# Reading a nanobody interface, change by change

The starting design is a 122-residue nanobody that sits across strands and neighbouring loops of its target, a YdhG-like domain-containing protein from Aurantimicrobium.

Target sequence: MNDVVKYNEGSDPTNRPVIDFLFEEFQQALPTATFKVWHGAPVFFLEDIPVVGYQDHKHGVKVLFWSGKDFSEPGLLGIGKHRAAGITYTEVDAINVEDLRRYLRLSSEIIWDYRQLRSQN

Starting design: DVQLVESGGGSVQAGGSLRLSCAASGRTSSIKSMAWFRQAPGKEREFVVAIDLSDGSTSYADSVKGRFTISVDNAKDTVYLQMNSLKPEDTAVYYCAAGEHSFWPLELFEYWGLGTQVTVSS

The two are predicted to dock like this:
Amino acid sequence: MNDVVKYNEGSDPTNRPVIDFLFEEFQQALPTATFKVWHGAPVFFLEDIPVVGYQDHKHGVKVLFWSGKDFSEPGLLGIGKHRAAGITYTEVDAINVEDLRRYLRLSSEIIWDYRQLRSQN
Amino acid sequence: DVQLVESGGGSVQAGGSLRLSCAASGRTSSIKSMAWFRQAPGKEREFVVAIDLSDGSTSYADSVKGRFTISVDNAKDTVYLQMNSLKPEDTAVYYCAAGEHSFWPLELFEYWGLGTQVTVSS
């Protein structure tokens, strides 16, 4: 069983509809991405660079776009000192799907090369 | 700013237990999450466990679930890692990390300790 599928099946039942929706949307938007559980949560990679991931959390599903600060998207909140930005979804029916799909397209187009940080760690 | 100091590392036989501590000092009121990462020789640093300090929620790597437990003191300035049923593959330098957010990836943690060595003999 793929480790992301196992992660999703083990997620909080309240968050499971959001997680299942995000997993399907990510695969459709990023058909050439590889994905795995990385640092404890599902992450999608383009050419070994992390681009988007989600984490099951007590109060919703946290979504991180590794280059999201560069998207110029007011719906995403900048996180940390590099280029990442995130959003939290609590109910599948409240997801703005048009925005989500735009974020995912931008994730495939605007990619900061995080591999440089890993070589320095 | 914020400083993190790990302690409690050492050598133990397989099946044994160790308890790591990470004391935070400085501007600790800005810290929203704390985590443990580990790095074995020749491998990338990997996630072990994190805790969201606002609501106590935790996330564990699959390889340590059921064996490791993260906890925090009442002042939320010290995090602990109780490591039970240790295996040789747990041998690594263990790093404490802290972030001004509650997200999980290594790249987002702003503050890091220098690490404490854990060695598990078969």

Numbering runs sequentially along each chain rather than following an antibody scheme. Every structure and effect on binding here comes from computation, not experiment.

In the binder's CDR3 loop, Phe103 lies against target Lys62, Leu64 and Ile79, while Trp104 and Pro105 meet target Trp66. In CDR2, Asp52, Asp55 and Ser57 engage the target from His57 to His59. Framework residues Phe37 and Phe47 rest on target His39.

## CDR3 and the target's strands

Would S102K/F103D be expected to bind less well than the starting design? Yes, far less well in the model. Binder Ser102 hydrogen-bonds to target Lys62 and Phe103 covers a largely nonpolar patch, but the variant cannot be placed reliably. Lysine facing lysine and a carboxylate facing hydrocarbon are both plausible penalties.

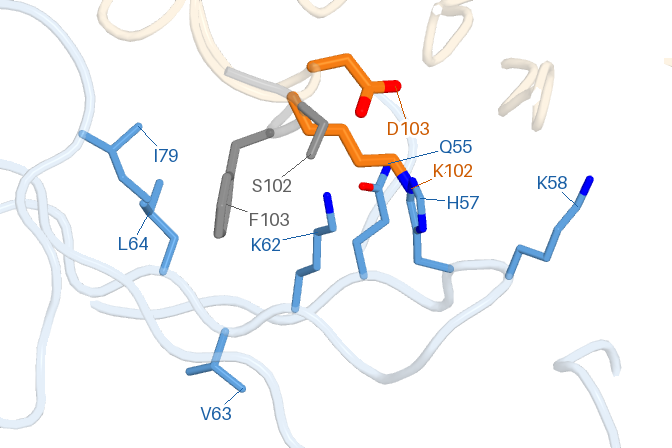
S102K/F103D is laid onto the earlier pose near target Lys62, Leu64 and Ile79, with old side chains gray, new ones orange and target residues blue. Dashes in these pictures mark polar contacts in a single prediction; only those that persist from model to model count as bonds in the text.

Does P105R/L106S reduce predicted affinity? No, affinity is predicted to rise, and this becomes the working design. Arg105 gives up proline's contact with target Leu64 but hydrogen-bonds to the backbone of target Trp38, while Ser106 only grazes target His39, where leucine rested. Binder Ser102 also gains backbone hydrogen bonds to target Gln55 and His57, so the benefit may come from the loop resettling.

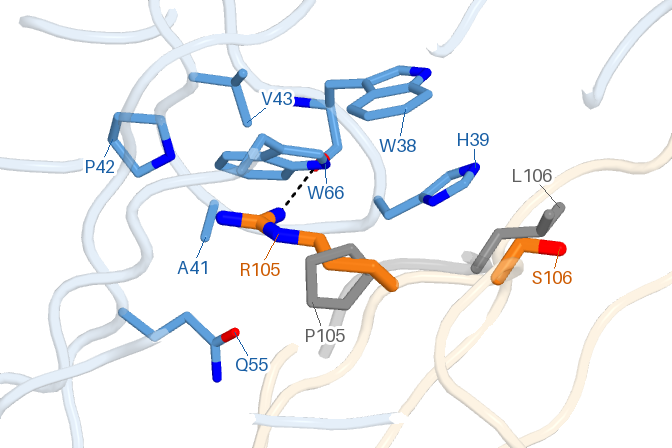
P105R/L106S is shown beside target Trp38, His39 and Trp66.

## CDR2 and the neighbouring aromatic residues

What does S59N do to complex formation? It is predicted to make little difference, so Ser59 stays. Both side chains hydrogen-bond to the backbone of target Gly40, and asparagine's extra packing there brings no evident benefit.

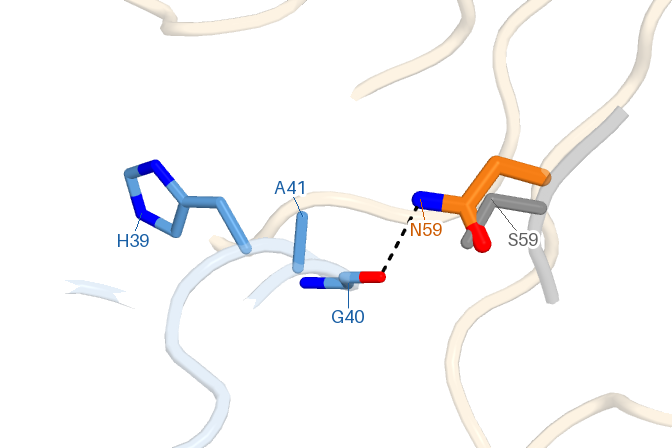
S59N is shown with target His39, Gly40 and Ala41.

Would G56D/S57M be expected to bind less well than the working design? Yes, modelled binding weakens. Asp56 finds no stable partner where glycine brushed target Lys58. Met57 lies against target Asp56 and His57 but loses serine's hydrogen bond to the Lys58 backbone, which may account for part of the cost.

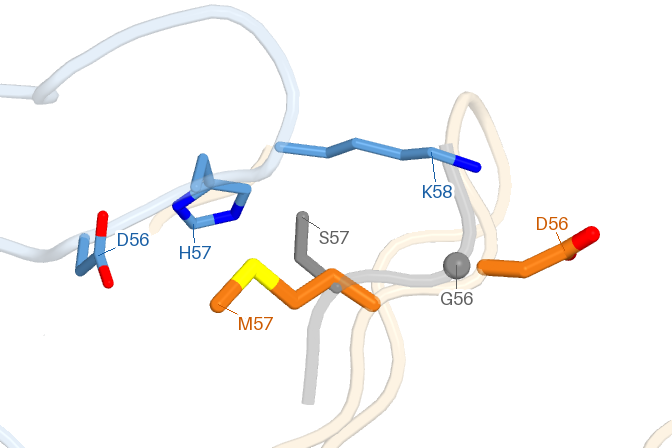
G56D/S57M appears beside target Asp56, His57 and Lys58.

Does F103Y lower predicted affinity? No, computed affinity improves, and the change is kept. The ring still lies on target Lys62, Leu64 and Ile79, and the residue now hydrogen-bonds to the backbone of target Val63. Tyrosine's hydroxyl probably satisfies a polar backbone group within an otherwise greasy site.

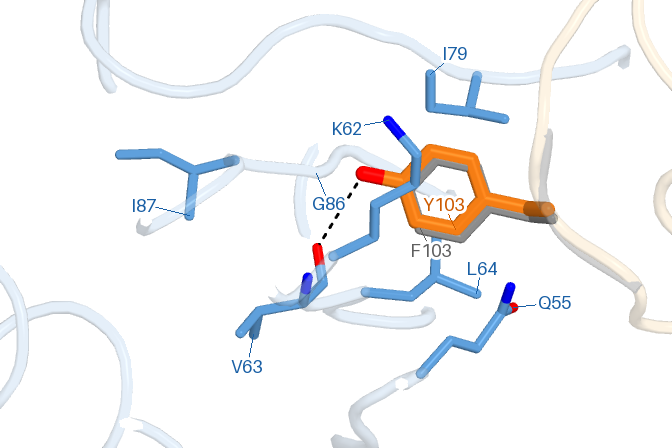
F103Y is shown among target Lys62, Val63, Leu64 and Ile79.

How does D52T/D55F affect complex formation? The complex is predicted to be strongly disfavoured, and no dependable arrangement emerges. In the working design, Asp52 hydrogen-bonds to target His57, and Asp55 contacts target Lys58 and His59. Removing both acids may spoil the match to this polar, potentially positive stretch.

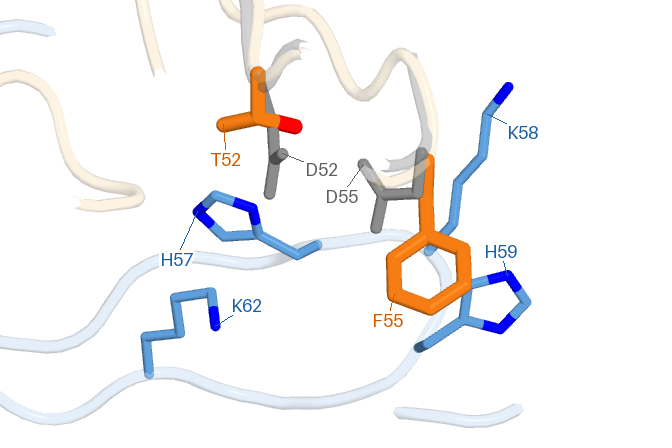
D52T/D55F is overlaid on the earlier pose beside target His57, Lys58 and His59.

## CDR3 and its surroundings

Would W104R/L108I be expected to weaken binding? Yes, predicted binding is far weaker. Binder Trp104 lies against target Gln55 and His57, and Leu108 against target Leu64, whereas the variant has no convincing placement. Swapping a broad ring for a charged chain could disrupt packing, as could the different branching of isoleucine.

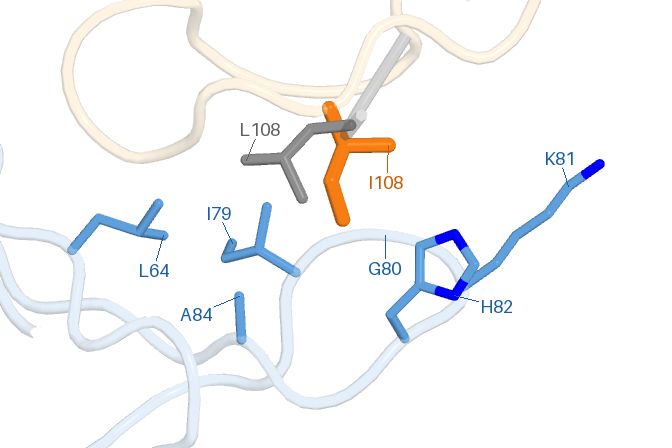
L108I is overlaid on the earlier pose near target Leu64 and Ile79.

Does S59G/Y103F reduce modelled affinity? Yes, it is predicted to fall. Both changes remove a hydroxyl, and the hydrogen bonds to the backbones of target Gly40 and Val63 disappear. This agrees with the earlier preference for tyrosine, though the share due to Gly59 is unknown.

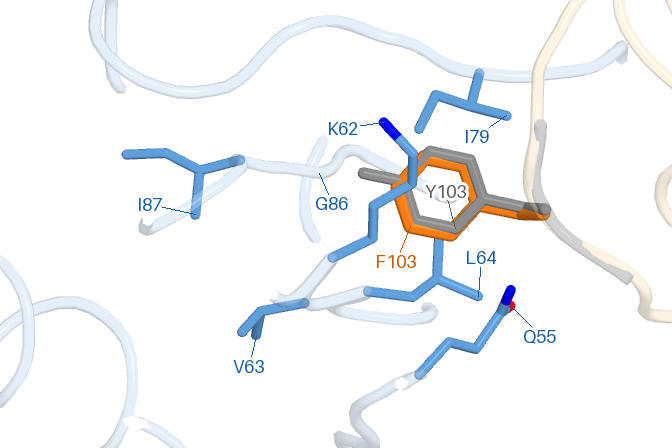
Y103F appears with target Val63, Leu64 and Ile79.

What happens to complex formation with S102H/R105P? It is predicted to be strongly favoured, and both changes enter the working design. His102 keeps serine's backbone hydrogen bonds to target Gln55 and His57 and its contact with Lys62. Pro105 stays on target Trp66 but forfeits arginine's hydrogen bonds, while binder Tyr103 gains packing against target Gln55 and Val63.

These contacts hardly explain so large a gain. Proline may stiffen the loop usefully, but this trial cannot separate it from histidine. Its return also cautions against crediting Arg105 for the earlier paired improvement.

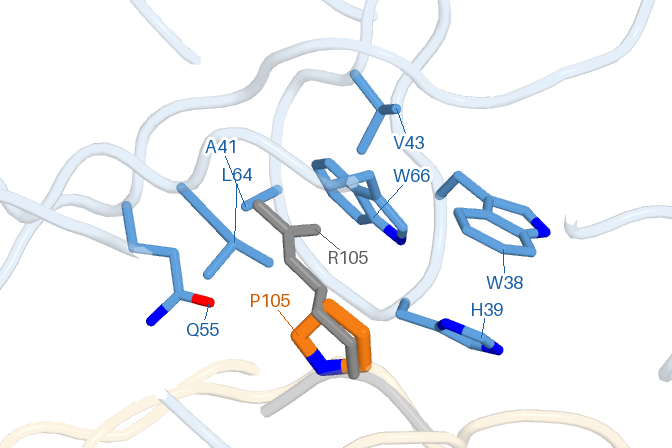
R105P is shown near target Trp38, Gln55 and Trp66.

Would E107Q be expected to bind less well than this working design? Yes, far less well by computation. Glu107 hydrogen-bonds to target Trp66 and leans on target Tyr114, whereas Gln107 merely skims target His39. Binder Asp52 also loses its hold on target His57. Since glutamine is nearly the same size as glutamate, the negative charge probably matters.

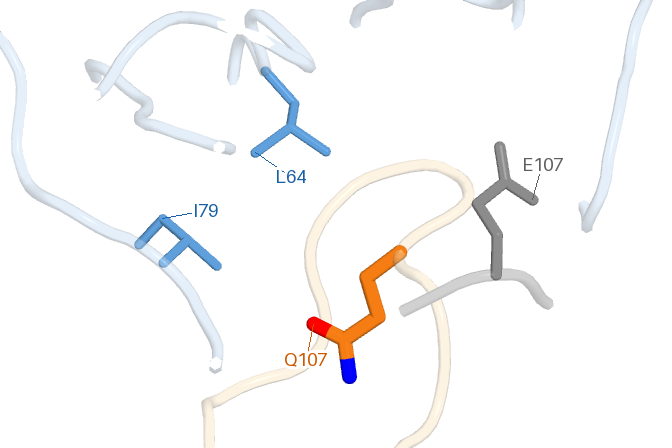
E107Q is shown with target Leu64 and Ile79, the old binder laid onto the new pose.

Does Y103W/P105G lower predicted affinity? Yes, the modelled drop is large. Trp103 covers much the same patch as tyrosine but lacks the hydrogen bond to target Val63, and Gly105 loses proline's contact with target Trp66. Glycine may also make the loop too flexible.

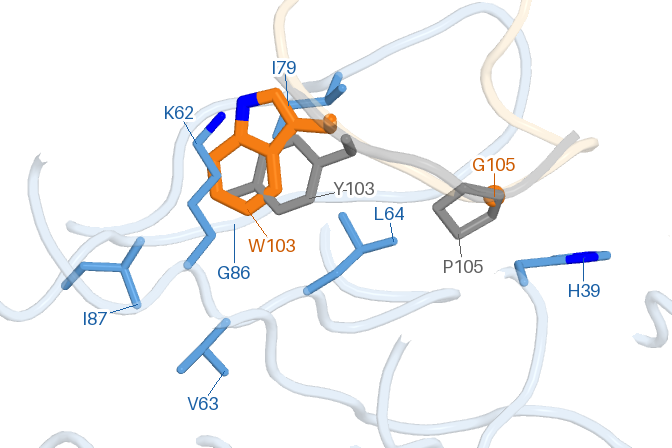
Y103W/P105G appears with target His39, Val63, Leu64 and Ile79.

## The edges of the site, along both loops

How does S57E/S106G affect complex formation? It is predicted to be heavily disfavoured. Binder Ser57 hydrogen-bonds to the backbone of target Lys58, and Ser106 makes a backbone hydrogen bond to target His39. The variant's position is too uncertain to read, but a longer side chain at 57 or a looser backbone at 106 could disturb these bonds.

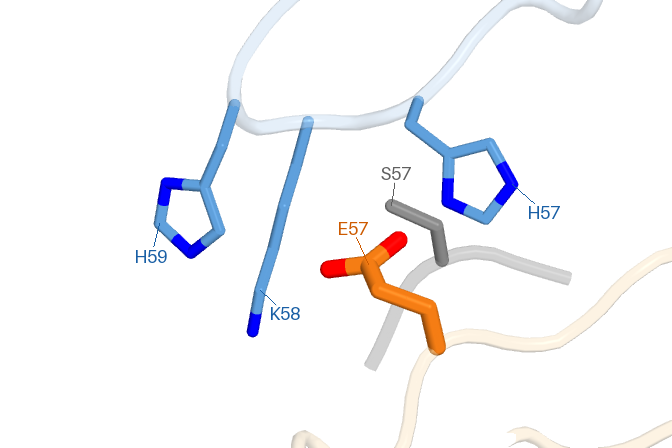
S57E is shown beside target His57, Lys58 and His59.

Would S57D/E107T be expected to weaken binding? Yes, computed binding is much weaker. Yet Asp57 keeps the bond to the target's Lys58 backbone, and Thr107 still meets target Trp66 and Tyr114, so their own contacts do not explain it. Losses elsewhere, including the backbone bond between binder His102 and target Gln55, may contribute, as may the missing charge at 107.

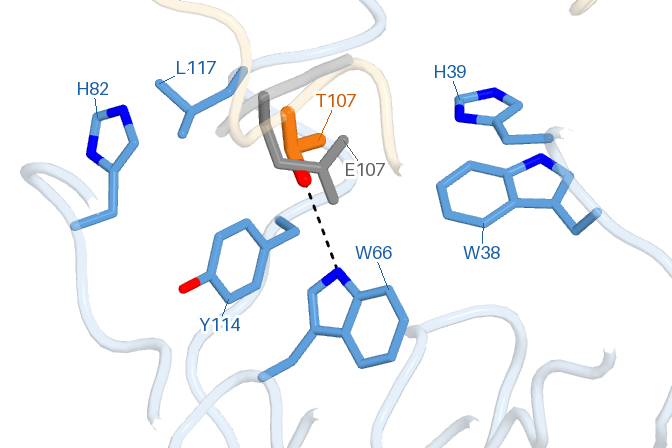
E107T appears near target Trp38, Trp66 and Tyr114.

Does H101L reduce modelled affinity? Yes, it is predicted to fall sharply. Binder His101 rests on target Ile79, apparently a natural partner for leucine, yet the variant yields no trustworthy complex. Histidine's flat shape or polarity may support the loop in a way this contact does not reveal.

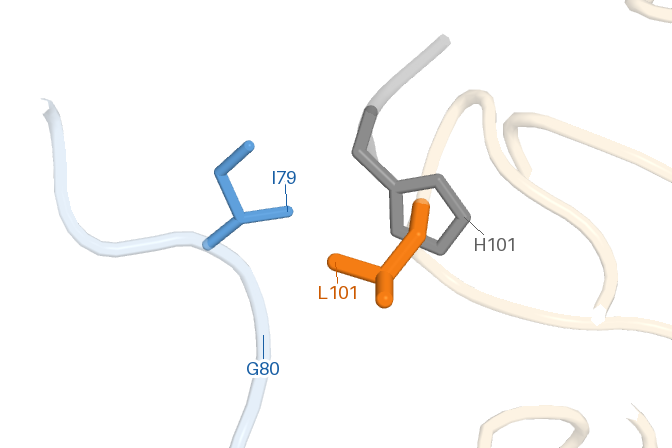
H101L is shown beside target Ile79 and Gly80.

What does D52T/E107R do to complex formation? The prediction turns strongly against it, leaving no reliable new contacts to inspect. The original acids hydrogen-bond to target His57 and Trp66 respectively. Arginine reverses the charge at 107 and its side chain cannot accept tryptophan's hydrogen bond, although Thr52 may share the blame.

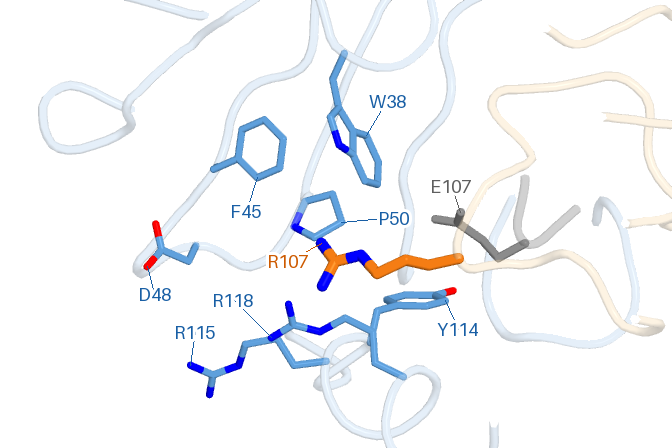
E107R appears with target Trp38, Tyr114, Arg115 and Arg118.

Would D55Q/S57N be expected to bind less well than the working design? Yes, much less well in the model. Gln55 trades packing against target Lys58 and His59 for a hydrogen bond to target His57. Binder Asn57 scarcely reaches that histidine and loses serine's bond to the target backbone. The new hydrogen bond apparently does not repay these losses.

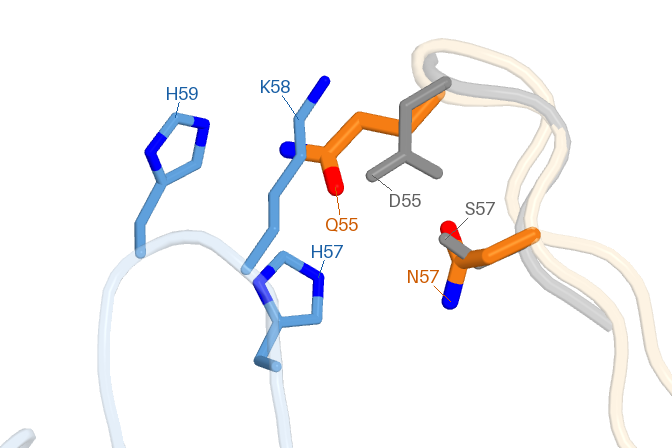
D55Q/S57N is shown with target His57, Lys58 and His59, the old binder laid onto the new pose.

## The whole interface

The best design overall carries S102H/F103Y/L106S and is predicted to bind far better than the start, with a confidently modelled interface.

Final design: DVQLVESGGGSVQAGGSLRLSCAASGRTSSIKSMAWFRQAPGKEREFVVAIDLSDGSTSYADSVKGRFTISVDNAKDTVYLQMNSLKPEDTAVYYCAAGEHHYWPSELFEYWGLGTQVTVSS

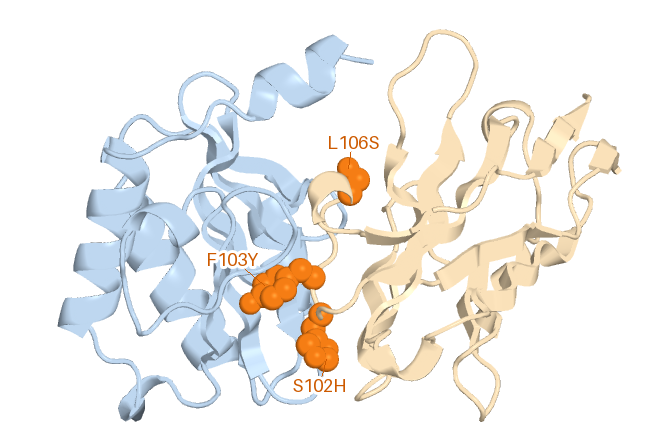
The final complex shows the target in pale blue and the binder in pale orange, with side chains that differ from the start as orange spheres.

The predictions favour a CDR3 that combines ring packing with hydrogen bonds. Single changes give the clearest evidence: tyrosine at 103 to cover target Leu64 and Ile79 and bond to the Val63 backbone, glutamate at 107 for target Trp66 and Tyr114, and histidine at 101 beside target Ile79. Paired changes support, less directly, binder His102, aromatic Trp104, rigid Pro105, small polar Ser106 and nonpolar Leu108.

In CDR2, they favour short polar side chains: Asp52, Asp55 and Ser57 along the target's His57 to His59 stretch, and serine or asparagine at 59 to reach the backbone of target Gly40.

The modelled results argue against removing the negative charge at 107 or putting leucine at 101. With the caution due to paired changes, they also argue against charged replacements for the rings at 103 and 104, glycine at 105 or 106, larger side chains at 57, and giving up the CDR2 acids.